Client: The target is a Nudix hydrolase domain-containing protein from unclassified Candidatus Dependentiae.
Target sequence: MPNLPDKNCRIGVYGVLIKDNRILMVKTQSGDRLVYNFPGGGIEPNESLEDSLVRECQEEIGAIVTVEKLIFFSQKLYTHSNFPGICSFYIYYEINCNGPIDAAKQGAKWFDLNALPLDQMLDADLEFVQFLKQKSTNSSHY
Starting minibinder: MKELLKEFLDKIENGEITTEEEYKEAFFELRKKILELLKKKGEVSEEAYQEVLDFIEFEEKKFREKIEKEKKQ

Backbone model:
């Protein structure tokens, strides 16, 4: 049985932007590590998931995004070094952006889907990219 | 949505969920409830709702098949 933290829960919503077989990631401090994750963050009170993603993308990568569709829920609750004593549930949405992206704001970088920085990613995001790999294999006949 | 997560955590604290199997079963149901809530709030399209639900149900079926095979051994 996993040891779960305090009953306080955080809900994180993250945007998945894929273009030309590359995915956009941002640098995030997790404890004393720098990792890559996706633009997004914790929802705020009275904020829809879509509104949260639009706000976070503007703040983190200077981008005006459209929120396309929900694609994945984390398969368990996670703990995060920046939120000790809080369990987190992660929600992933496909997003699109036809305008400019300010990569300097948060070290944003495009990664080839076949060369992801797996040793610099959080466990929740590793679970998500495993899901992406499975989905791609199932639809490879197109 | 936080209320559903708190209810899930309460079940662990109260001893209603004590095994990995029970955790997984309850977490499939939790995700389905969250998905329904998002649909009611208009935060997920009908297409995305069905795709996410299909994946949760696929995982649920695979998990139950694994458990059944382990019991037969």
């Amino acid at each position: 049985m996993p040891n779960l933290p305090d009953k306080n829960c955080r809900i994180g919503v993250y945007g998945v932007l894929i273009k030309d077989n590359r995915i956009l990631m941002v640098k995030t401090q997790s404890g004393d590590r720098l990792v890559y994750n996706f633009p997004g963050g914790g929802i705020e009170p009275n904020e829809s998931l879509e509104d949260s993603l639009v706000r976070e993308c503007q703040e983190e990568i200077g981008a005006i995004v459209t929120v396309e569709k929900l694609i994945f829920f984390s398969q368990k609750l996670y703990t995060h070094s920046n939120f000790p004593g809080i369990c987190s549930f992660y929600i992933y949405y496909e997003i699109n952006c036809n305008g400019p992206i300010d990569a300097a704001k948060q070290g944003a970088k495009w990664f080839d889907l076949n060369a992801l920085p797996l040793d610099q990613m959080l466990d929740a995001d590793l679970e998500f990219v495993q899901f992406l790999k499975q989905k791609s294999t199932n639809s490879s006949h197109y | 949505m936080k209320e559903l997560l708190k209810e899930f955590l309460d079940k662990i604290e109260n001893g209603e969920i004590t095994t990995e199997e029970e955790y997984k079963e309850a977490f499939f149901e939790l995700r389905k409830k969250i998905l329904e809530l998002l649909k009611k709030k208009g935060e997920v399209s009908e297409e995305a709702y069905q795709e996410v639900l299909d994946f949760i149900e696929f995982e649920e079926k695979k998990f139950r098949e694994k458990i059944e095979k382990e019991k037969k051994q």
All structures and binding effects discussed here are computed, not measured. The starting design is the current lead. What does Leu5→Phe do, in the binder's first helix?

Consultant: It is predicted to diminish binding, so the lead stays as it is. The binder's Leu5 packs against the target's Cys9, Ile11 and Phe89. Phe5 keeps all three and adds Leu77, but contacts drop away nearby: binder Met1 loses target Ile91, Leu9 loses Leu77 and Tyr23 loses Lys76. The larger ring perhaps crowds its neighbours.

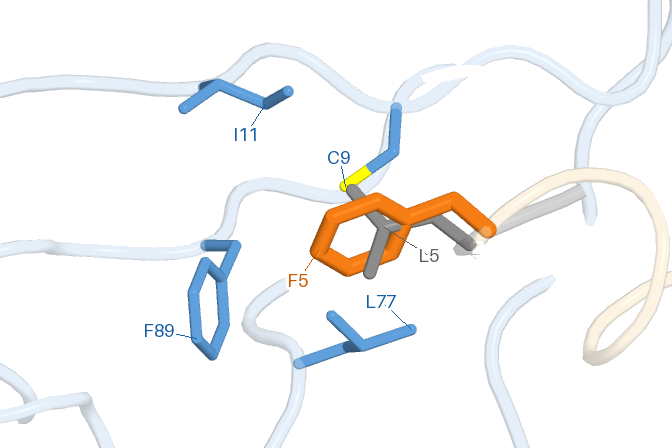
Leu5→Phe in close-up, with the old side chain gray, the new one orange and target residues Cys9, Ile11, Leu77 and Phe89 blue. Dashes in these pictures mark polar contacts in a single prediction; the text follows the consensus of the predictions, so the two can differ.

Client: The next mutant combines Ile17→Trp, in a loop, with Glu20→Met, in the second helix, and Glu43→Gln, in a later loop. How does it compare?

Consultant: The calculation disfavors it strongly, and none of the three is kept. Binder Ile17 and Glu20 have no steady contact with the target. Glu43 does: it lies against Ser48, its side chain hydrogen-bonds to the backbone of Leu49, and its own backbone hydrogen-bonds to Tyr93. The mutant's modelled pose is too uncertain to show what replaces these. Gln loses the negative charge, which may matter, but the mutations cannot be separated.

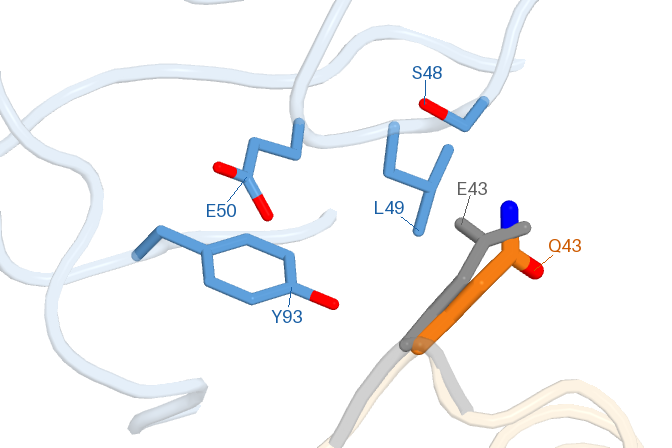
Glu43→Gln, laid onto the earlier design's pose, with target residues Ser48, Leu49, Glu50 and Tyr93.

Client: And Leu9→Phe, Asp10→Leu and Ile12→Leu together, all in the first helix?

Consultant: Binding is predicted to fall sharply, and the lead is unchanged. Of the three original residues, only the binder's Leu9 steadily meets the target, at Leu4, Cys9 and Leu77. Asp10 and Ile12 do not. The mutant's placement is not predicted reliably, so its contacts explain little. Swapping charged Asp10 for greasy Leu is one possible problem, though the larger Phe9 is another.

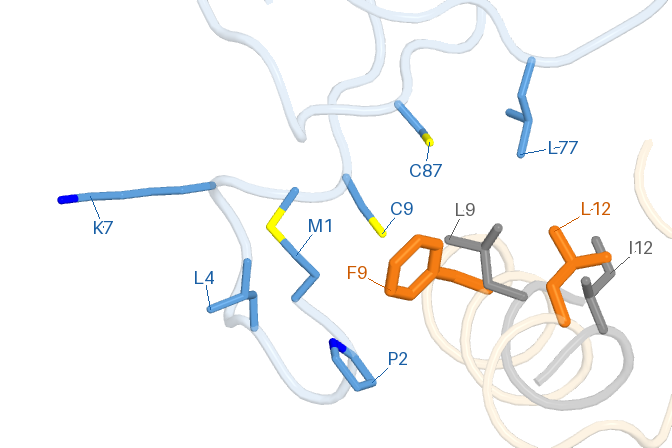
Leu9→Phe and Ile12→Leu, with nearby target residues including Leu4, Cys9, Leu77 and Cys87.

Client: What about Glu13→Asp in the first helix, Ile34→Phe in the second and Glu43→Val in the loop?

Consultant: This mutant is heavily disfavored by the calculation and is dropped. Binder Glu13 has no steady target contact, while Ile34 packs against the target's Phe73 and Phe89. Glu43 has the Ser48, Leu49 and Tyr93 contacts already described. A Val side chain cannot make the hydrogen bond to Leu49, a likely cost. Again, though, no dependable pose emerges, and the shares of the three mutations stay unknown.

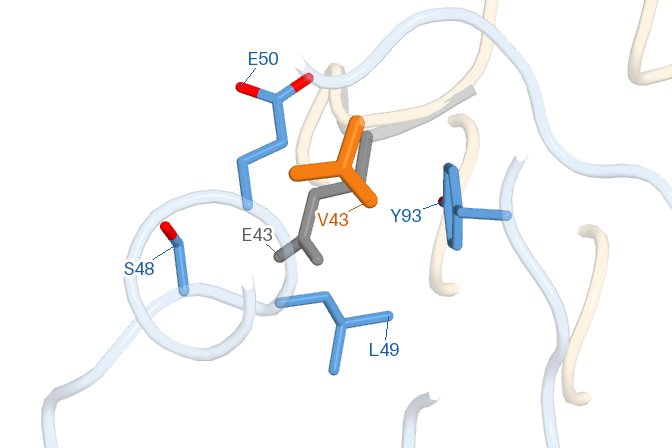
Glu43→Val, with target residues Ser48, Leu49, Glu50 and Tyr93.

Client: Take Glu59→Arg alone, in the third helix. What happens?

Consultant: Predicted binding is essentially unchanged, and the mutation is not carried forward. Glu59 packs on the target's Gln75 and hydrogen-bonds to it; Arg59 only grazes that residue. Elsewhere, binder Lys2 gains Cys9, Leu5 gains Leu77, and Arg31 gains a hydrogen bond to Gln75. Against that, Leu5 loses Ile11 and Phe89, and Tyr23 loses Lys76. These gains and losses may roughly cancel.

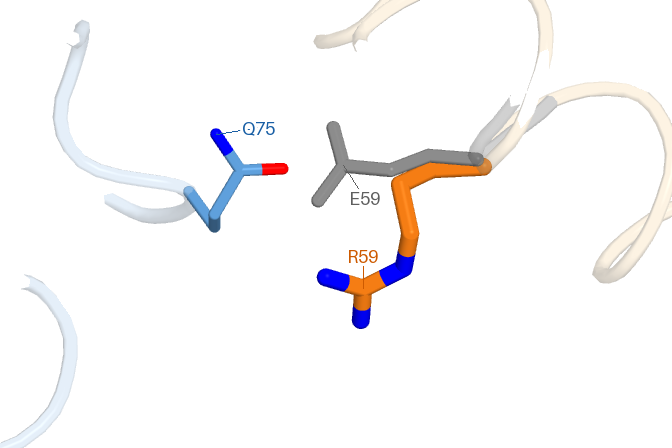
Glu59→Arg, with target residue Gln75.

Client: Ile12→Val is a small trim in the first helix. Does it matter?

Consultant: It is predicted to diminish binding greatly, so Ile12 stays. Neither side chain has a steady target contact, so the position itself offers no direct explanation. Other binder residues do lose contacts: Tyr23 with Lys76, and Glu43 with Ser48 and the backbone of Leu49. The smaller Val may weaken packing inside the binder, but that is only an inference.

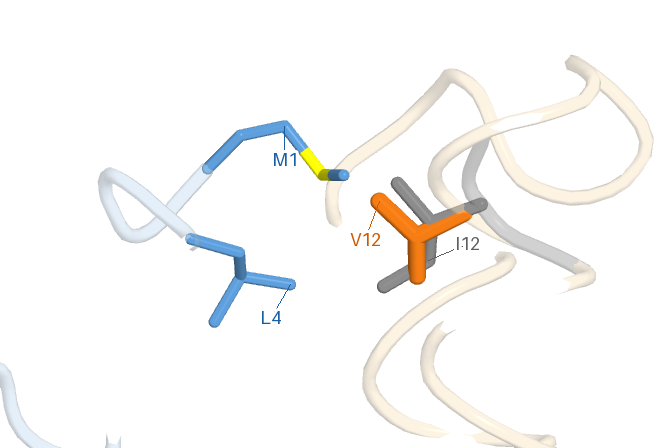
Ile12→Val, with target residues Met1 and Leu4.

Client: How does the triple mutant Phe8→Tyr, Ile34→Met and Val52→Phe fare, with one mutation in each helix?

Consultant: Far worse than the current lead, by prediction, and all three are set aside. In the lead, binder Phe8 packs on Leu77, Ile34 on Phe73 and Phe89, and Val52 on Leu70, Ile71 and Phe73. The mutant has no trustworthy pose to compare. Tyr8 adds a polar group at a greasy contact and Phe52 adds bulk; either could hurt, and the result does not say which.

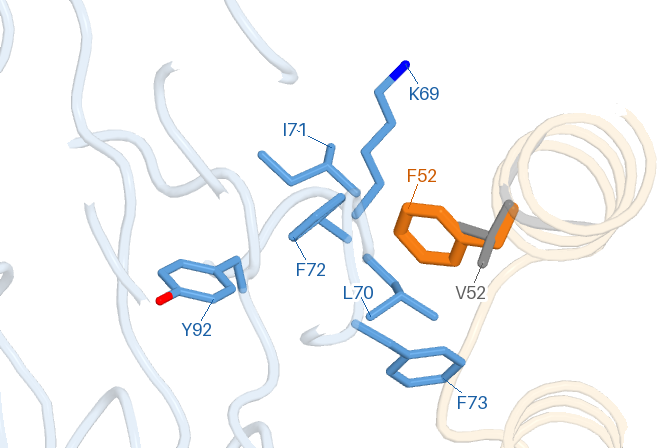
Val52→Phe, laid onto the earlier design's pose, with target residues including Leu70, Ile71 and Phe73.

Client: Back to position 59: what does Glu59→Asp do?

Consultant: The calculation disfavors it by a wide margin, so Glu59 remains. Asp keeps the charge but is shorter, and it scarcely reaches the target's Gln75. That alone cannot explain the drop, since Arg59 also loses most of this contact at little predicted cost. Here, binder Tyr23 also loses Lys76 and its hydrogen bond to the backbone of Leu77, and Val52 loses Ile71. New contacts from Lys2 and Lys6 to Cys9, and from Phe55 to Gln75, do not make up for it.

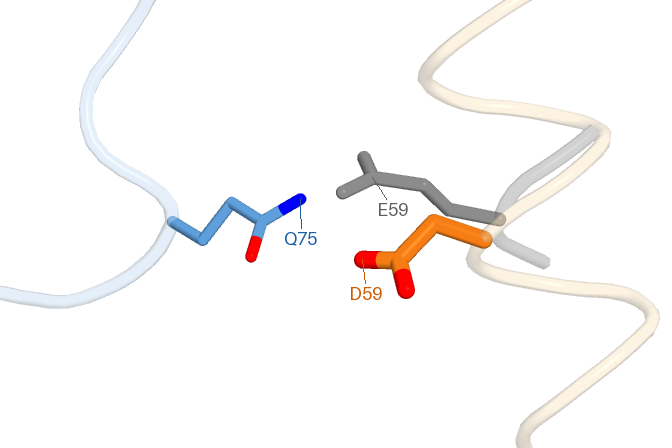
Glu59→Asp, with target residue Gln75.

Client: Phe55→Glu puts a charge in the third helix. What is its effect?

Consultant: It is predicted to boost binding and becomes the current lead. Phe55 packs on the target's Phe72 and Phe131, whereas Glu55 keeps only Phe131. The contact list therefore does not explain the gain. A charged side chain may simply be more comfortable than Phe if this spot stays partly open to water.

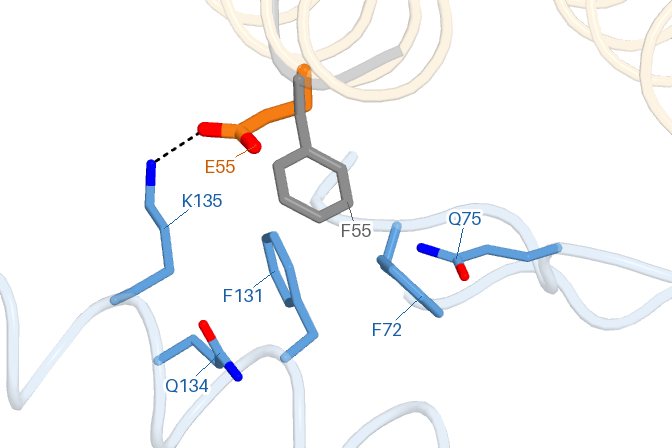
Phe55→Glu, with target residues Phe72, Gln75, Phe131, Gln134 and Lys135.

Client: On that lead, what do Leu9→Tyr, Glu43→Met and Val52→Met do together?

Consultant: Predicted binding drops steeply, and the Glu55 lead stands. In it, binder Leu9 packs on Leu77, Val52 on Leu70, Ile71 and Phe73, and Glu43 on Ser48 and Leu49, with its hydrogen bonds to Leu49 and Tyr93 intact. No reliable pose shows what the new side chains do. Met43 cannot supply the charged side chain's hydrogen bond, but the blame cannot be divided among the three.

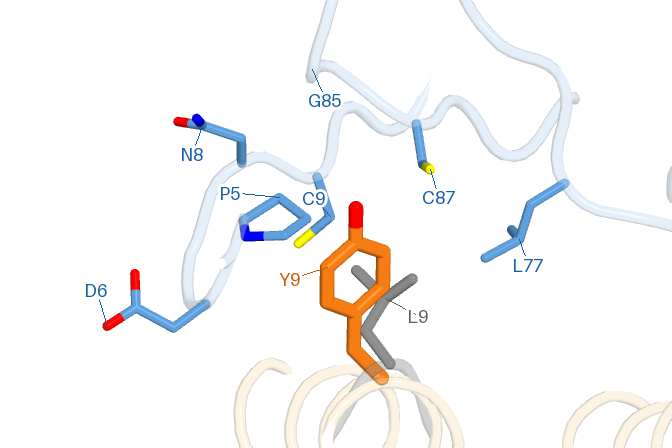
Leu9→Tyr, laid onto the earlier design's pose, with nearby target residues including Cys9, Leu77 and Cys87.

Client: What if Leu9→Phe is made by itself?

Consultant: It is strongly disfavored by the calculation, and Leu9 is retained. Phe9 actually touches more of the target: Cys9 and Cys87 as well as Leu77. Binder Tyr23 also gains Pro2 but loses Lys76, while Met1 loses Ile91 and Leu5 loses Phe89. As at position 5, a bulky ring may gain local contact while disturbing what surrounds it.

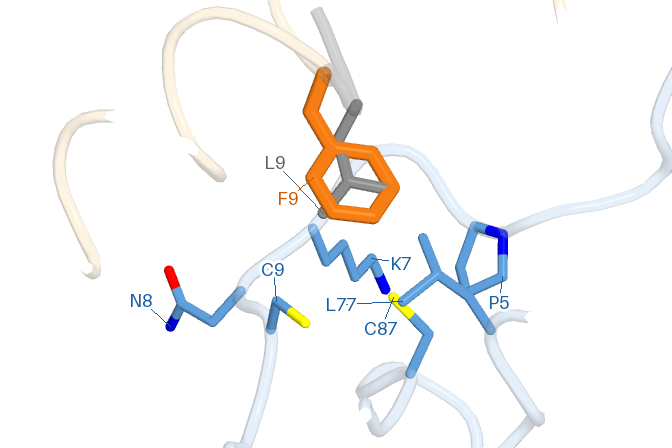
Leu9→Phe, with nearby target residues including Cys9, Leu77 and Cys87.

Client: Now Lys6→Gln, Phe8→Ile and Leu9→Val, all in the first helix?

Consultant: The combination is predicted to diminish binding, and the lead holds. Gln6 packs on the target's Cys9, where Lys6 only brushes Lys7 and Cys9. But Ile8 loses Phe8's contact with Leu77, and Val9 trades Leu9's packing on Leu77 for faint touches on Cys9 and Cys87. Val52 also loses Ile71. The smaller greasy side chains probably cover Leu77 less well, though the individual effects are not isolated.

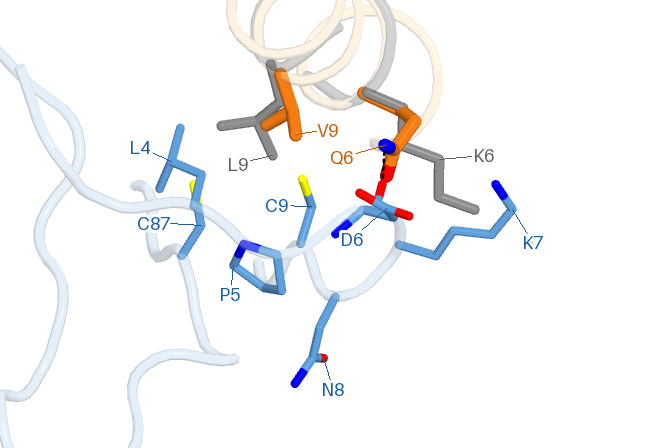
Lys6→Gln and Leu9→Val, with nearby target residues including Lys7, Cys9 and Cys87.

Client: How about Arg31→Gln in the second helix, Val44→Ala in the loop and Glu59→Arg in the third helix?

Consultant: This mutant is favored by the calculation, and all three mutations join Glu55 in the new current lead. Gln31 keeps Arg31's packing on Phe73 and Phe89, gives up Gln75, and hydrogen-bonds to the backbone of Ser74. Ala44 only lightly touches Leu70, which Val44 packs on. Arg59 packs on Phe72 and Gln75 and forms a salt bridge with the target's Glu127. That pairing of opposite charges may help, but the gain belongs to the set.

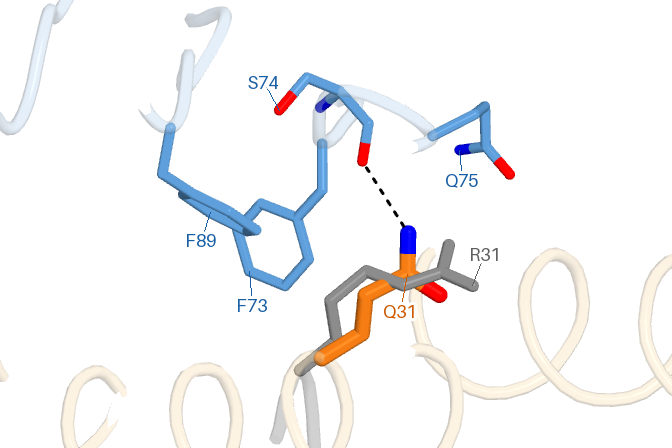
Arg31→Gln, with target residues Phe73, Ser74, Gln75 and Phe89.

Client: From there, what does Phe27→Ser do in the second helix?

Consultant: It is predicted to diminish binding severely, so Phe27 stays. Phe27 packs across the target's Ser74, Gln75, Lys76, Leu77 and Phe89; Ser27 keeps just a hydrogen bond to Gln75. Binder Phe8 shifts from Leu77 to Gln75 and Cys87, Leu9 loses Leu77, and Tyr23 swaps Lys76 for Leu77. A small polar side chain likely cannot replace the broad greasy contact of Phe.

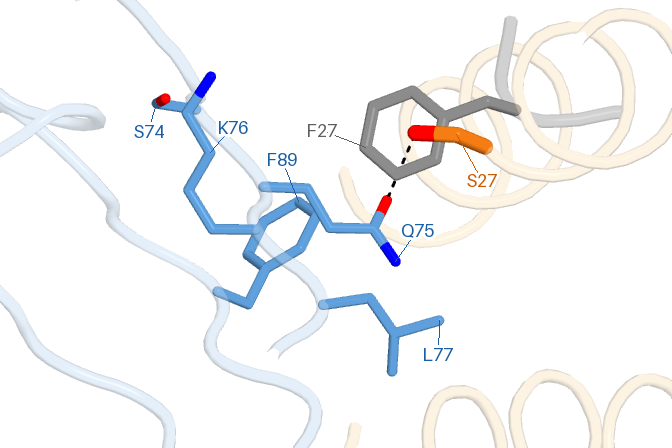
Phe27→Ser, with target residues Ser74, Gln75, Lys76, Leu77 and Phe89.

Client: And Tyr23→Glu and Leu35→Phe in the second helix, with Lys62→Glu in the third?

Consultant: The calculation puts this mutant far below the current lead, and none of it is kept. Glu23 loses Tyr23's packing on Lys76 and its hydrogen bond to the backbone of Leu77. Phe35 keeps Phe73 and adds Leu70, while position 62 has no steady target contact either way. Gln31 gains a hydrogen bond to Gln75, but Met1 loses Ile91 and Leu38 loses Leu70. Losing Tyr23's contacts is a plausible cause, not an isolated one.

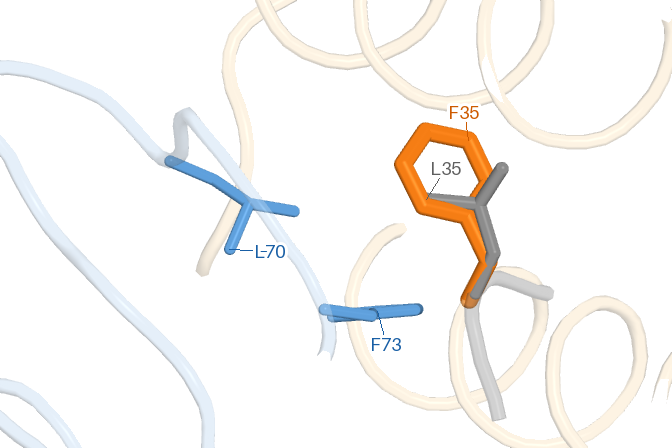
Leu35→Phe, with target residues Leu70 and Phe73.

Client: What does Ile34→Trp do, again in the second helix?

Consultant: It is heavily disfavored by the calculation, and Ile34 remains. Trp34 still packs on the target's Phe73 and Phe89, so the direct contacts do not account for the drop. Gln31 gains a hydrogen bond to Gln75, yet Leu5 loses Phe89, Leu9 loses Leu77 and Tyr23 loses Lys76. Trp's size may be pushing the surrounding contacts apart.

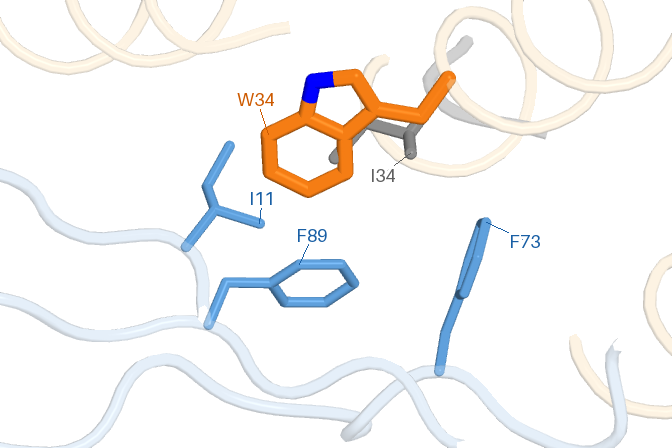
Ile34→Trp, with target residues Ile11, Phe73 and Phe89.

Client: Which design is the overall best, and what does it carry?

Consultant: It is the lead with Arg31→Gln, Val44→Ala, Phe55→Glu and Glu59→Arg, predicted to bind far better than the starting design.
Final sequence: MKELLKEFLDKIENGEITTEEEYKEAFFELQKKILELLKKKGEASEEAYQEVLDEIEFREKKFREKIEKEKKQ

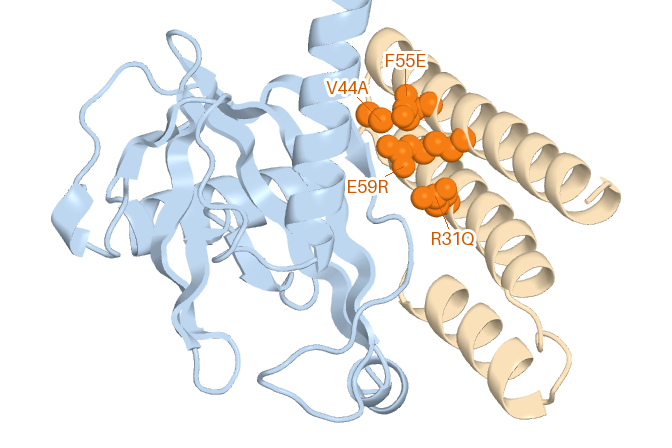
The whole final complex, with the target pale blue, the binder pale orange and the side chains that differ from the start shown as orange spheres.

Client: So what does this target want from a binder?

Consultant: The predictions favor a greasy centre of well-fitted size. Binder Leu5, Leu9, Phe27 and Ile34 cover the target's Cys9, Ile11, Leu77, Phe73 and Phe89. Position 27 needs a broad aromatic side chain rather than a small polar one. Positions 5, 9 and 34 need medium-sized greasy ones: Phe5, Phe9 and Trp34 each fare worse alone, even while keeping or adding direct contacts. Ile12 also deserves to stay, although it does not steadily touch the target.

At the edges, polar and charged groups have a place. Glu is favored over Phe at position 55. At position 59, Arg is neutral alone in the starting design and part of a favored set later, where it pairs with Glu127; Asp is best avoided. Gln31 and Ala44 come only with that set, so their own worth is open.

Other advice is more tentative. Glu43, with its hydrogen bond to the backbone of Leu49, Val52, against Leu70, Ile71 and Phe73, and Tyr23, near Lys76 and Leu77, look worth keeping, but they are changed only alongside other residues. Above all, avoid judging a mutation by its own new contacts: added bulk can cost more around it than it gains.